# Shaping a minibinder against a bacterial nucleotidyltransferase

The target was a bacterial nucleotidyltransferase, or possibly one domain of it: MIQIPQKEIEALCKKWKIDNLSLFGSALRKDFSEKSDVDLLFTFSKKVRYGFFELSKIQMELEKLLGRNVDLVSKKGIEASRNHLRREEILKSARVIYEER

The starting design was a 91-residue minibinder: MKKYTKEQKKIIKEQAKEIVDYFIEKLREKFKGELFKKLVILLRKYYLKQVAKGLLNPNPEVQQATINRLKKDLKNIENGKYDAVEDFLKQ

Co-folded model of the target and the binder:
Amino acid sequence: MIQIPQKEIEALCKKWKIDNLSLFGSALRKDFSEKSDVDLLFTFSKKVRYGFFELSKIQMELEKLLGRNVDLVSKKGIEASRNHLRREEILKSARVIYEER
Amino acid sequence: MKKYTKEQKKIIKEQAKEIVDYFIEKLREKFKGELFKKLVILLRKYYLKQVAKGLLNPNPEVQQATINRLKKDLKNIENGKYDAVEDFLKQ
């Protein structure tokens, strides 16, 4: 299972006004390897409206902290997904690593 | 949900590339020299992938979110607001 640099993740989430950041997918499975991408589920504060410049910068910062490629997935996008099995798997298994109080 | 065929995915990836090329041209006047070269590299490495991922998702709500993010980026650039681009380049 991946090691999470908790202090750095919390600082990043506060900086970018991320309300929730969770691990899902291969990072939670036995077949996770040093070459595996890290799948992260996120929500933003409703006070921000980010474009792709901000989202891409967040991805770069997360990749630097985790030493791996990161796949960012919006929680709203997953909740709206009509792929019922994938939606339930992700939302049920997701492991919260940061949550705004 | 309907899956895209291999050929449809290829078309959508070309659309994503065309969108990024449009942003490259819009930003050419503001960002010069080595800074512009860095911008092109990062746009193709990170921005393009985000756009393509959004467009390749056949979910209409994800499609709309993708369009909204692109519209925000374009509106900011049209209004001379480059702070997100400048931060994107700092890495």

The site centred on a target helix bearing Phe52, Phe53, Leu55, Gln59 and Met60, together with the preceding loop from Arg49 to Gly51. It extended to a strand carrying Asp71 and Leu72 and a further helix around Ala80. The binder met this surface mainly with its second, third and fourth helices.

All structures and binding outcomes described here were computed, not measured. Each round mutated the current lead, the best design up to that point, and was compared with it.

## Round 1: Y46L, K53L and R69E

In the starting binder, Tyr46 lay against target Gln59 and Met60 and hydrogen-bonded to Glu63. Binder Lys53 formed a salt bridge with target Asp71 and bonded to the Leu72 backbone. Binder Arg69 bonded to the backbone of target Tyr50 and rested on Gly51, Phe52 and Leu55.

Together, Y46L, K53L and R69E were predicted to weaken binding greatly. No reliable pose emerged. Removing so many hydrogen-bond donors was a plausible cause, though no single mutation could be blamed.

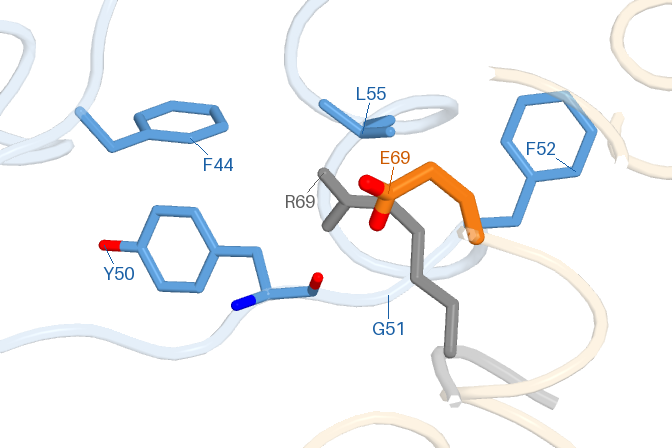
R69E, with the old side chain in gray, the new one in orange, and target Phe44, Tyr50, Gly51, Phe52 and Leu55 in blue. Each close-up shows one of several predicted models, with close polar atoms joined by dashes; only those that persist from model to model count as bonds in the text.

## Round 2: Q50G, R69F and K72N

Alongside Arg69, this round replaced binder Gln50, which touched target Phe52 and Leu55 and hydrogen-bonded to Gln59. It also replaced binder Lys72, which lay along target Arg49 and Tyr50, bonded to the Arg49 backbone and paired with Glu54.

The combination was predicted to diminish binding. Gly50 only grazed target Phe52, Phe69 kept its packing without the hydrogen bond, and Asn72 bonded to the target Tyr50 backbone but offered no salt bridge. Binder Tyr46 and Lys53 also lost hydrogen bonds, suggesting a general erosion of polar anchoring.

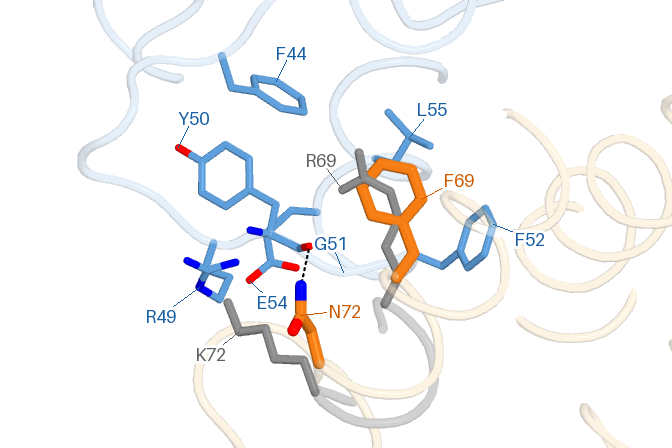
R69F and K72N beside target Arg49, Tyr50, Gly51, Phe52, Glu54 and Leu55.

## Round 3: Y46L, E61F and R69W

Binder Tyr46 and Arg69, which held the target's central helix and preceding loop, were mutated with Glu61, which leaned on target Ala80. These changes were predicted to weaken binding severely, and the binder could not be placed with confidence. The hydrophobic replacements may have been unable to reproduce the original polar contacts.

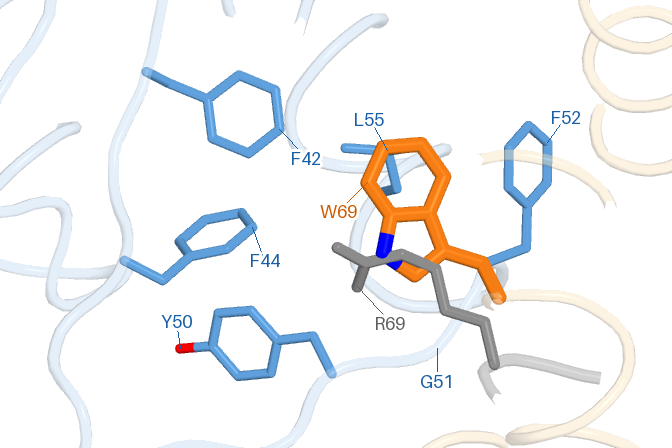
R69W among target Phe42, Phe44, Tyr50, Gly51, Phe52 and Leu55.

## Round 4: E61Y

E61Y alone put an aromatic ring in the binder's third helix, where glutamate had touched target Ala80. A large loss of binding was predicted, with no dependable pose. The modest contact of the original residue did not explain so big an effect.

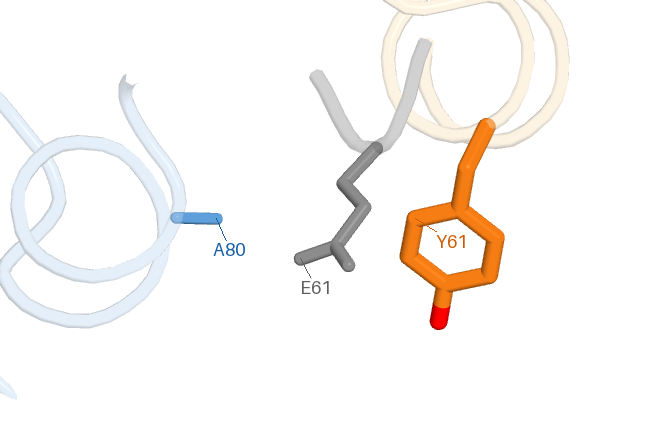
E61Y near target Ala80, with the variant laid onto the earlier design's pose.

## Round 5: Y46W

Y46W enlarged the binder ring that lay on target Gln59 and Met60, and removed the hydroxyl suited to bonding with Glu63. It was predicted to diminish binding sharply. The complex was too uncertain to inspect, but aromatic character alone seemed insufficient at this position.

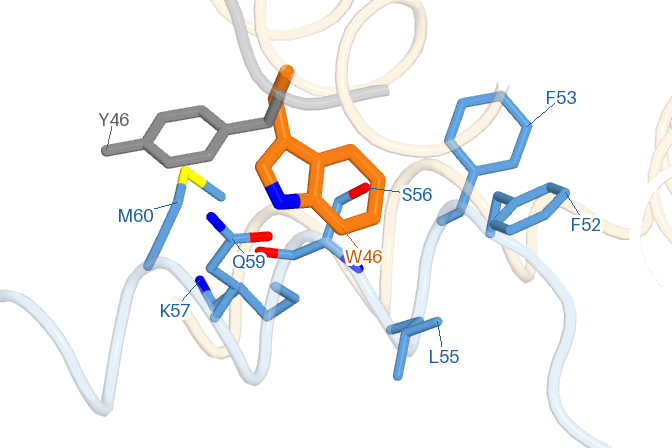
Y46W laid onto the earlier design's pose, near target residues including Ser56, Gln59 and Met60.

## Round 6: Q50H, D73S and K90F

Binder Gln50, the partner of target Gln59, was changed along with Asp73 and Lys90. Asp73 touched target Gly51 and Phe53 and hydrogen-bonded to the Phe52 backbone, despite sitting near the like charge of Glu54. Lys90 only brushed target Lys57.

The set was predicted to weaken binding greatly and gave no trustworthy pose. Aspartate is well suited to the exposed backbone amides at the start of a helix, so losing it may have mattered, but its effect was not isolated.

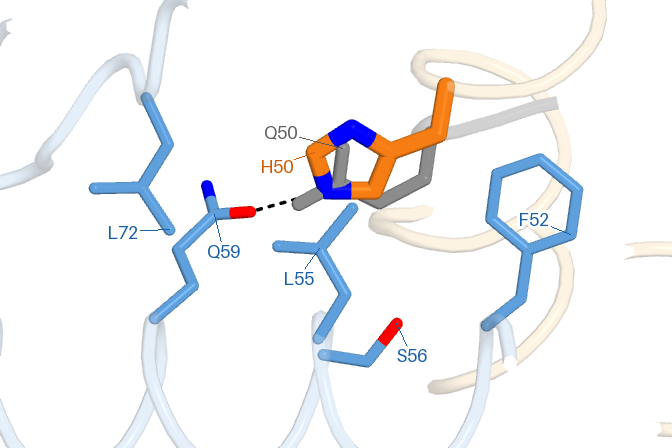
Q50H with target Phe52, Leu55, Ser56, Gln59 and Leu72.

## Round 7: F36L, A65E and D87Q

Binder Phe36 and Ala65, in the second and third helices, had no steady target contact. Asp87, in the fourth, made a backbone hydrogen bond to target Lys57.

F36L, A65E and D87Q were predicted to strengthen binding, and the variant became the current lead. Glu65 hydrogen-bonded to target Ser74, Gln87 settled against target Trp16, and Leu36 still had no steady partner. New contacts at the edges of the site probably helped, although the credit could not be divided.

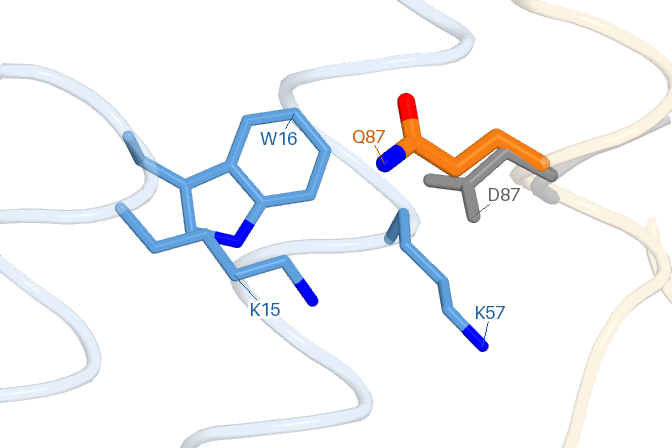
D87Q beside target Lys15, Trp16 and Lys57.

## Round 8: V85Y

In the binder's fourth helix, V85Y replaced a small branched side chain that touched target Phe53. The mutation was predicted to diminish binding substantially. Tyr85 still met Phe53, but contacts shifted elsewhere: binder Tyr46 and Tyr47 gained target Ser56, binder Phe88 lost it, and binder Gln87 and Lys72 no longer packed against target Trp16 and Arg49, respectively. The bulky ring probably altered how the binder sat.

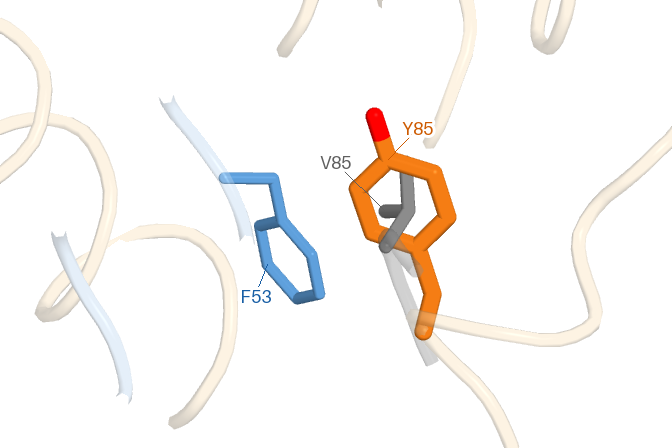
V85Y against target Phe53.

## Round 9: I77K

Binder Ile77, in the third helix, also pressed against target Phe53. Exchanging it for lysine was predicted to weaken binding drastically, leaving no credible pose. The likely cost was placing a charge where a nonpolar side chain had covered the ring.

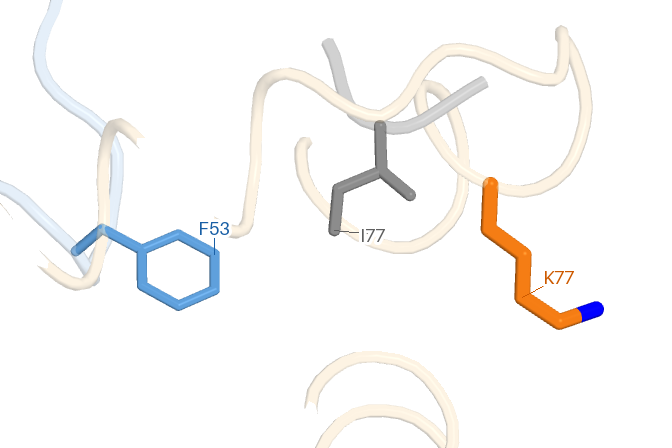
I77K near target Phe53, with the variant superimposed on the earlier design's pose.

## Round 10: N68D

N68D added a negative charge at a position in the binder's third helix that had no lasting contact with the target. Predicted binding was essentially unchanged, and the current lead was kept. Asp68 found no partner either, which presumably explained the indifference.

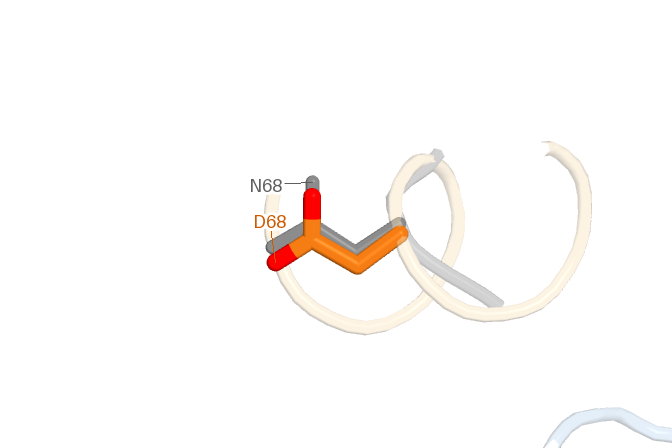
N68D, with no target residue close enough to be drawn.

## Round 11: Y46K

Y46K put a flexible, positive side chain in place of the binder tyrosine that contacted target Gln59, Met60 and Glu63. It was predicted to diminish binding severely, and no convincing complex formed. Lysine could in principle have paired with Glu63, but apparently could not stand in for a flat ring tipped with a hydroxyl.

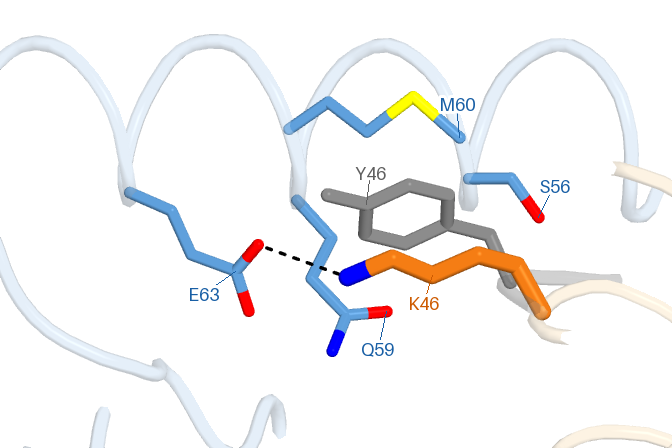
Y46K with target Ser56, Gln59, Met60 and Glu63.

## Round 12: A84F

Binder Ala84, in the fourth helix, sat against target Glu54. Enlarging it to phenylalanine was predicted to weaken binding greatly. With no reliable pose to examine, crowding at a close approach between the proteins remained only a reasonable guess.

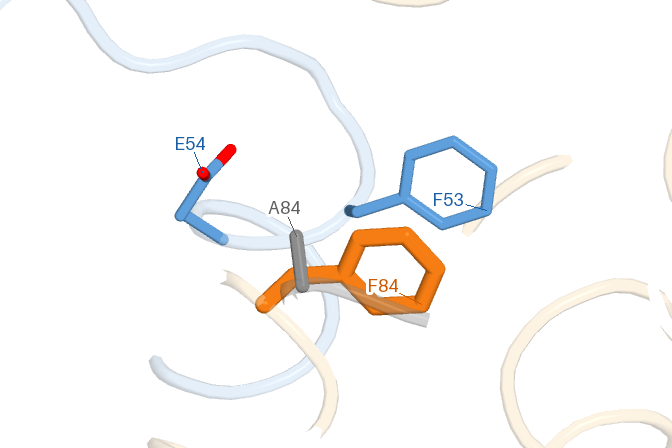
A84F beside target Phe53 and Glu54.

## Round 13: Q50E, Q87F and F88I

In the current lead, Gln50 contacted target Phe52, Leu55 and Gln59, Gln87 touched target Trp16, and Phe88 spanned target Phe53, Ser56 and Met60.

Mutating all three was predicted to diminish binding. Glu50 retained only Phe52, Ile88 only Phe53, and Phe87 had no steady contact. The salt bridge from binder Lys53 to target Asp71 also disappeared, as did a backbone bond from binder Lys90 to target Lys57. These accumulated losses probably accounted for the result.

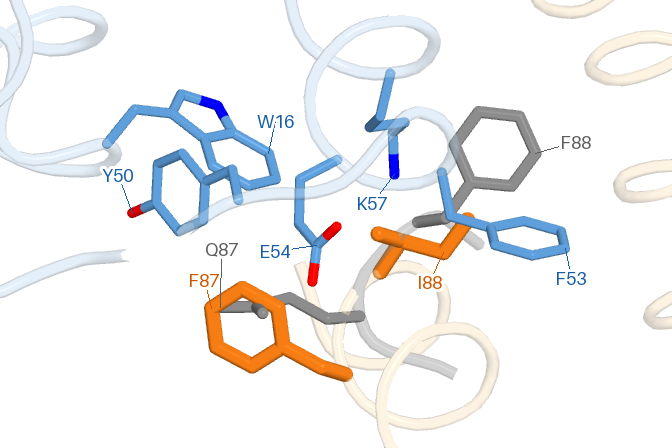
F88I and Q87F near target Trp16, Tyr50, Phe53, Glu54 and Lys57, with the old binder laid onto the new pose.

## Round 14: Q50K

Q50K changed only the binder glutamine that lay on target Phe52 and Leu55 and bonded to Gln59. It was predicted to weaken binding. Lys50 preserved those contacts and added target Ser56, so its own partners did not explain the decline. It may have disturbed its neighbours, since binder Leu42 lost target Met60 and binder Lys53 lost its bond to the target Leu72 backbone.

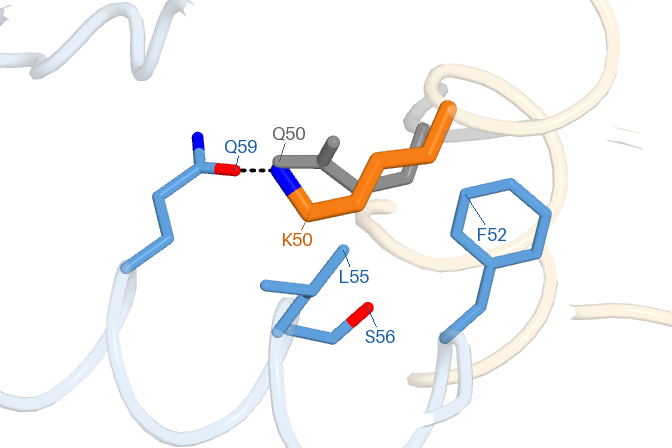
Q50K with target Phe52, Leu55, Ser56 and Gln59.

## Round 15: V85I

V85I added a single carbon to the binder valine next to target Phe53. This mutation was predicted to diminish binding. Ile85 kept the contact, but binder Ile77 lost its hold on the same ring. Together with the larger penalty for tyrosine, this suggested little spare room at position 85.

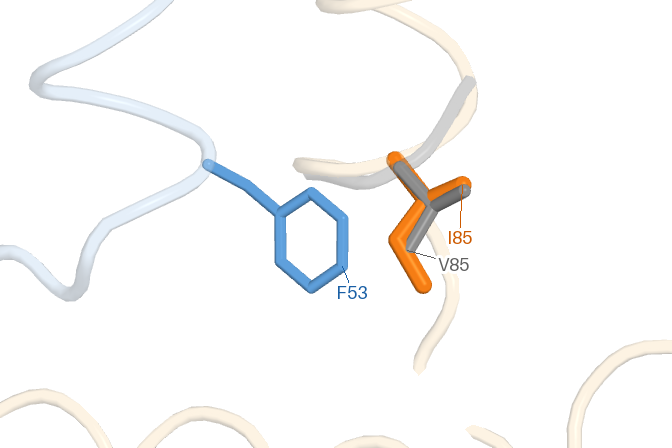
V85I against target Phe53.

## Round 16: Y46F, N59D and F88Y

Y46F removed the hydroxyl from the binder tyrosine that bonded to target Glu63, while F88Y added one to the ring covering target Phe53, Ser56 and Met60. N59D charged a binder loop residue that skimmed target Gly77, Ala80, Ser81 and Arg82.

The trio was predicted to weaken binding sharply. Asp59 hydrogen-bonded to target Ser81 and Tyr88 additionally reached target Lys57, but Phe46 kept only Met60. Binder Lys72 also lost target Tyr50 and Glu54. A cost from the missing Glu63 bond would fit the other mutations at position 46, though it was not isolated here.

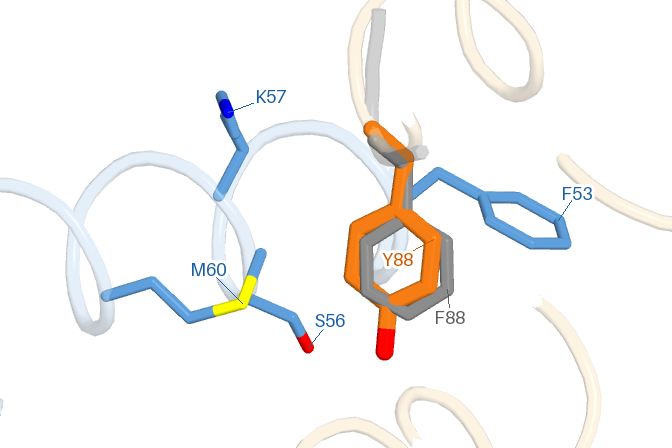
F88Y with target Phe53, Ser56, Lys57 and Met60.

## Round 17: L27M

Leu27, in the binder's first helix, scarcely reached target Phe53. L27M was predicted to boost binding and was carried into the current lead. Met27 packed against the ring, probably because its longer, unbranched side chain could close the gap without displacing its neighbours.

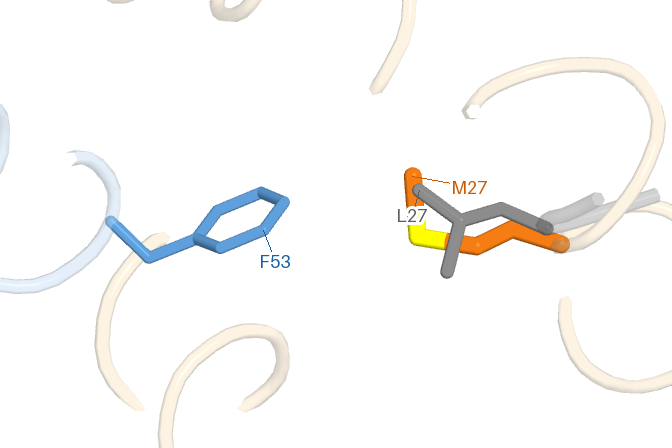
L27M beside target Phe53.

## Round 18: E61Y

E61Y again replaced the binder glutamate touching target Ala80, now in a design carrying F36L, A65E, D87Q and L27M. This time it was predicted to strengthen binding, and it was kept. Tyr61 lay across target Lys76, Gly77 and Ala80, where the small glycine and alanine plausibly offered a flat bed for a ring. Binder Glu65, one helical turn away, might have steadied this region, but the contacts did not establish why the outcome differed from round 4.

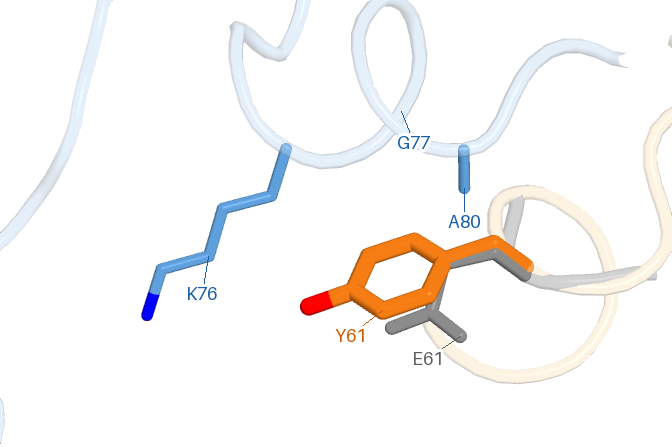
E61Y with target Lys76, Gly77 and Ala80.

## The final design

The best design combined L27M, F36L, E61Y, A65E and D87Q. Its interface was modelled with confidence, and it was predicted to bind far more strongly than the starting design.

Its sequence was: MKKYTKEQKKIIKEQAKEIVDYFIEKMREKFKGELLKKLVILLRKYYLKQVAKGLLNPNPYVQQETINRLKKDLKNIENGKYDAVEQFLKQ

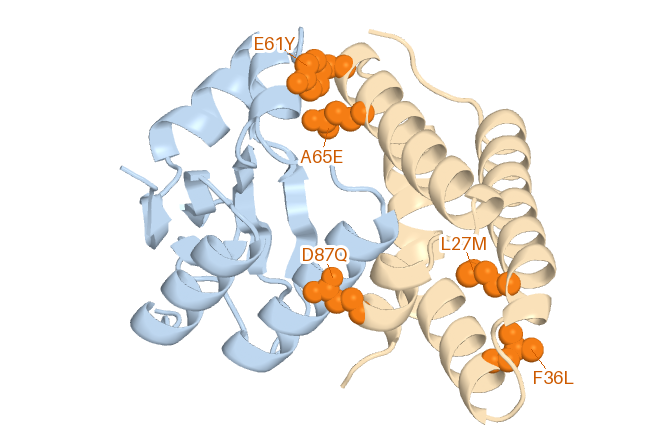
The whole final complex, with the target in pale blue, the binder in pale orange and the side chains that differ from the start as orange spheres.

## What this target wants from a binder

The predictions favored a snug nonpolar enclosure for target Phe52 and Phe53. Binder Tyr47 touched both rings. Val51, Thr66 and Leu70 lined the first, while Met27, Leu43, Ile77, Val85 and Phe88 surrounded the second. Flexible extra reach helped at position 27, where the contact had been marginal.

Around this core, the favored designs kept specific polar partners: binder Tyr46 for target Glu63, a neutral Gln50 for Gln59, and positive Lys53 and Lys72 for Asp71 and Glu54. Binder Arg69 and Asp73 held the target backbone at Tyr50 and Phe52. Of these binder positions, only 46 and 50 were tested alone. At the rim, binder Glu65 and Gln87 added contacts as part of a favorable group, and Tyr61 helped only in the later background.

The predictions argued against replacing binder Tyr46 or Gln50, putting a positive charge at position 77, or adding bulk at 84 or 85. They favored preserving the core and its polar anchors, while extending from positions that had touched the target lightly or not at all.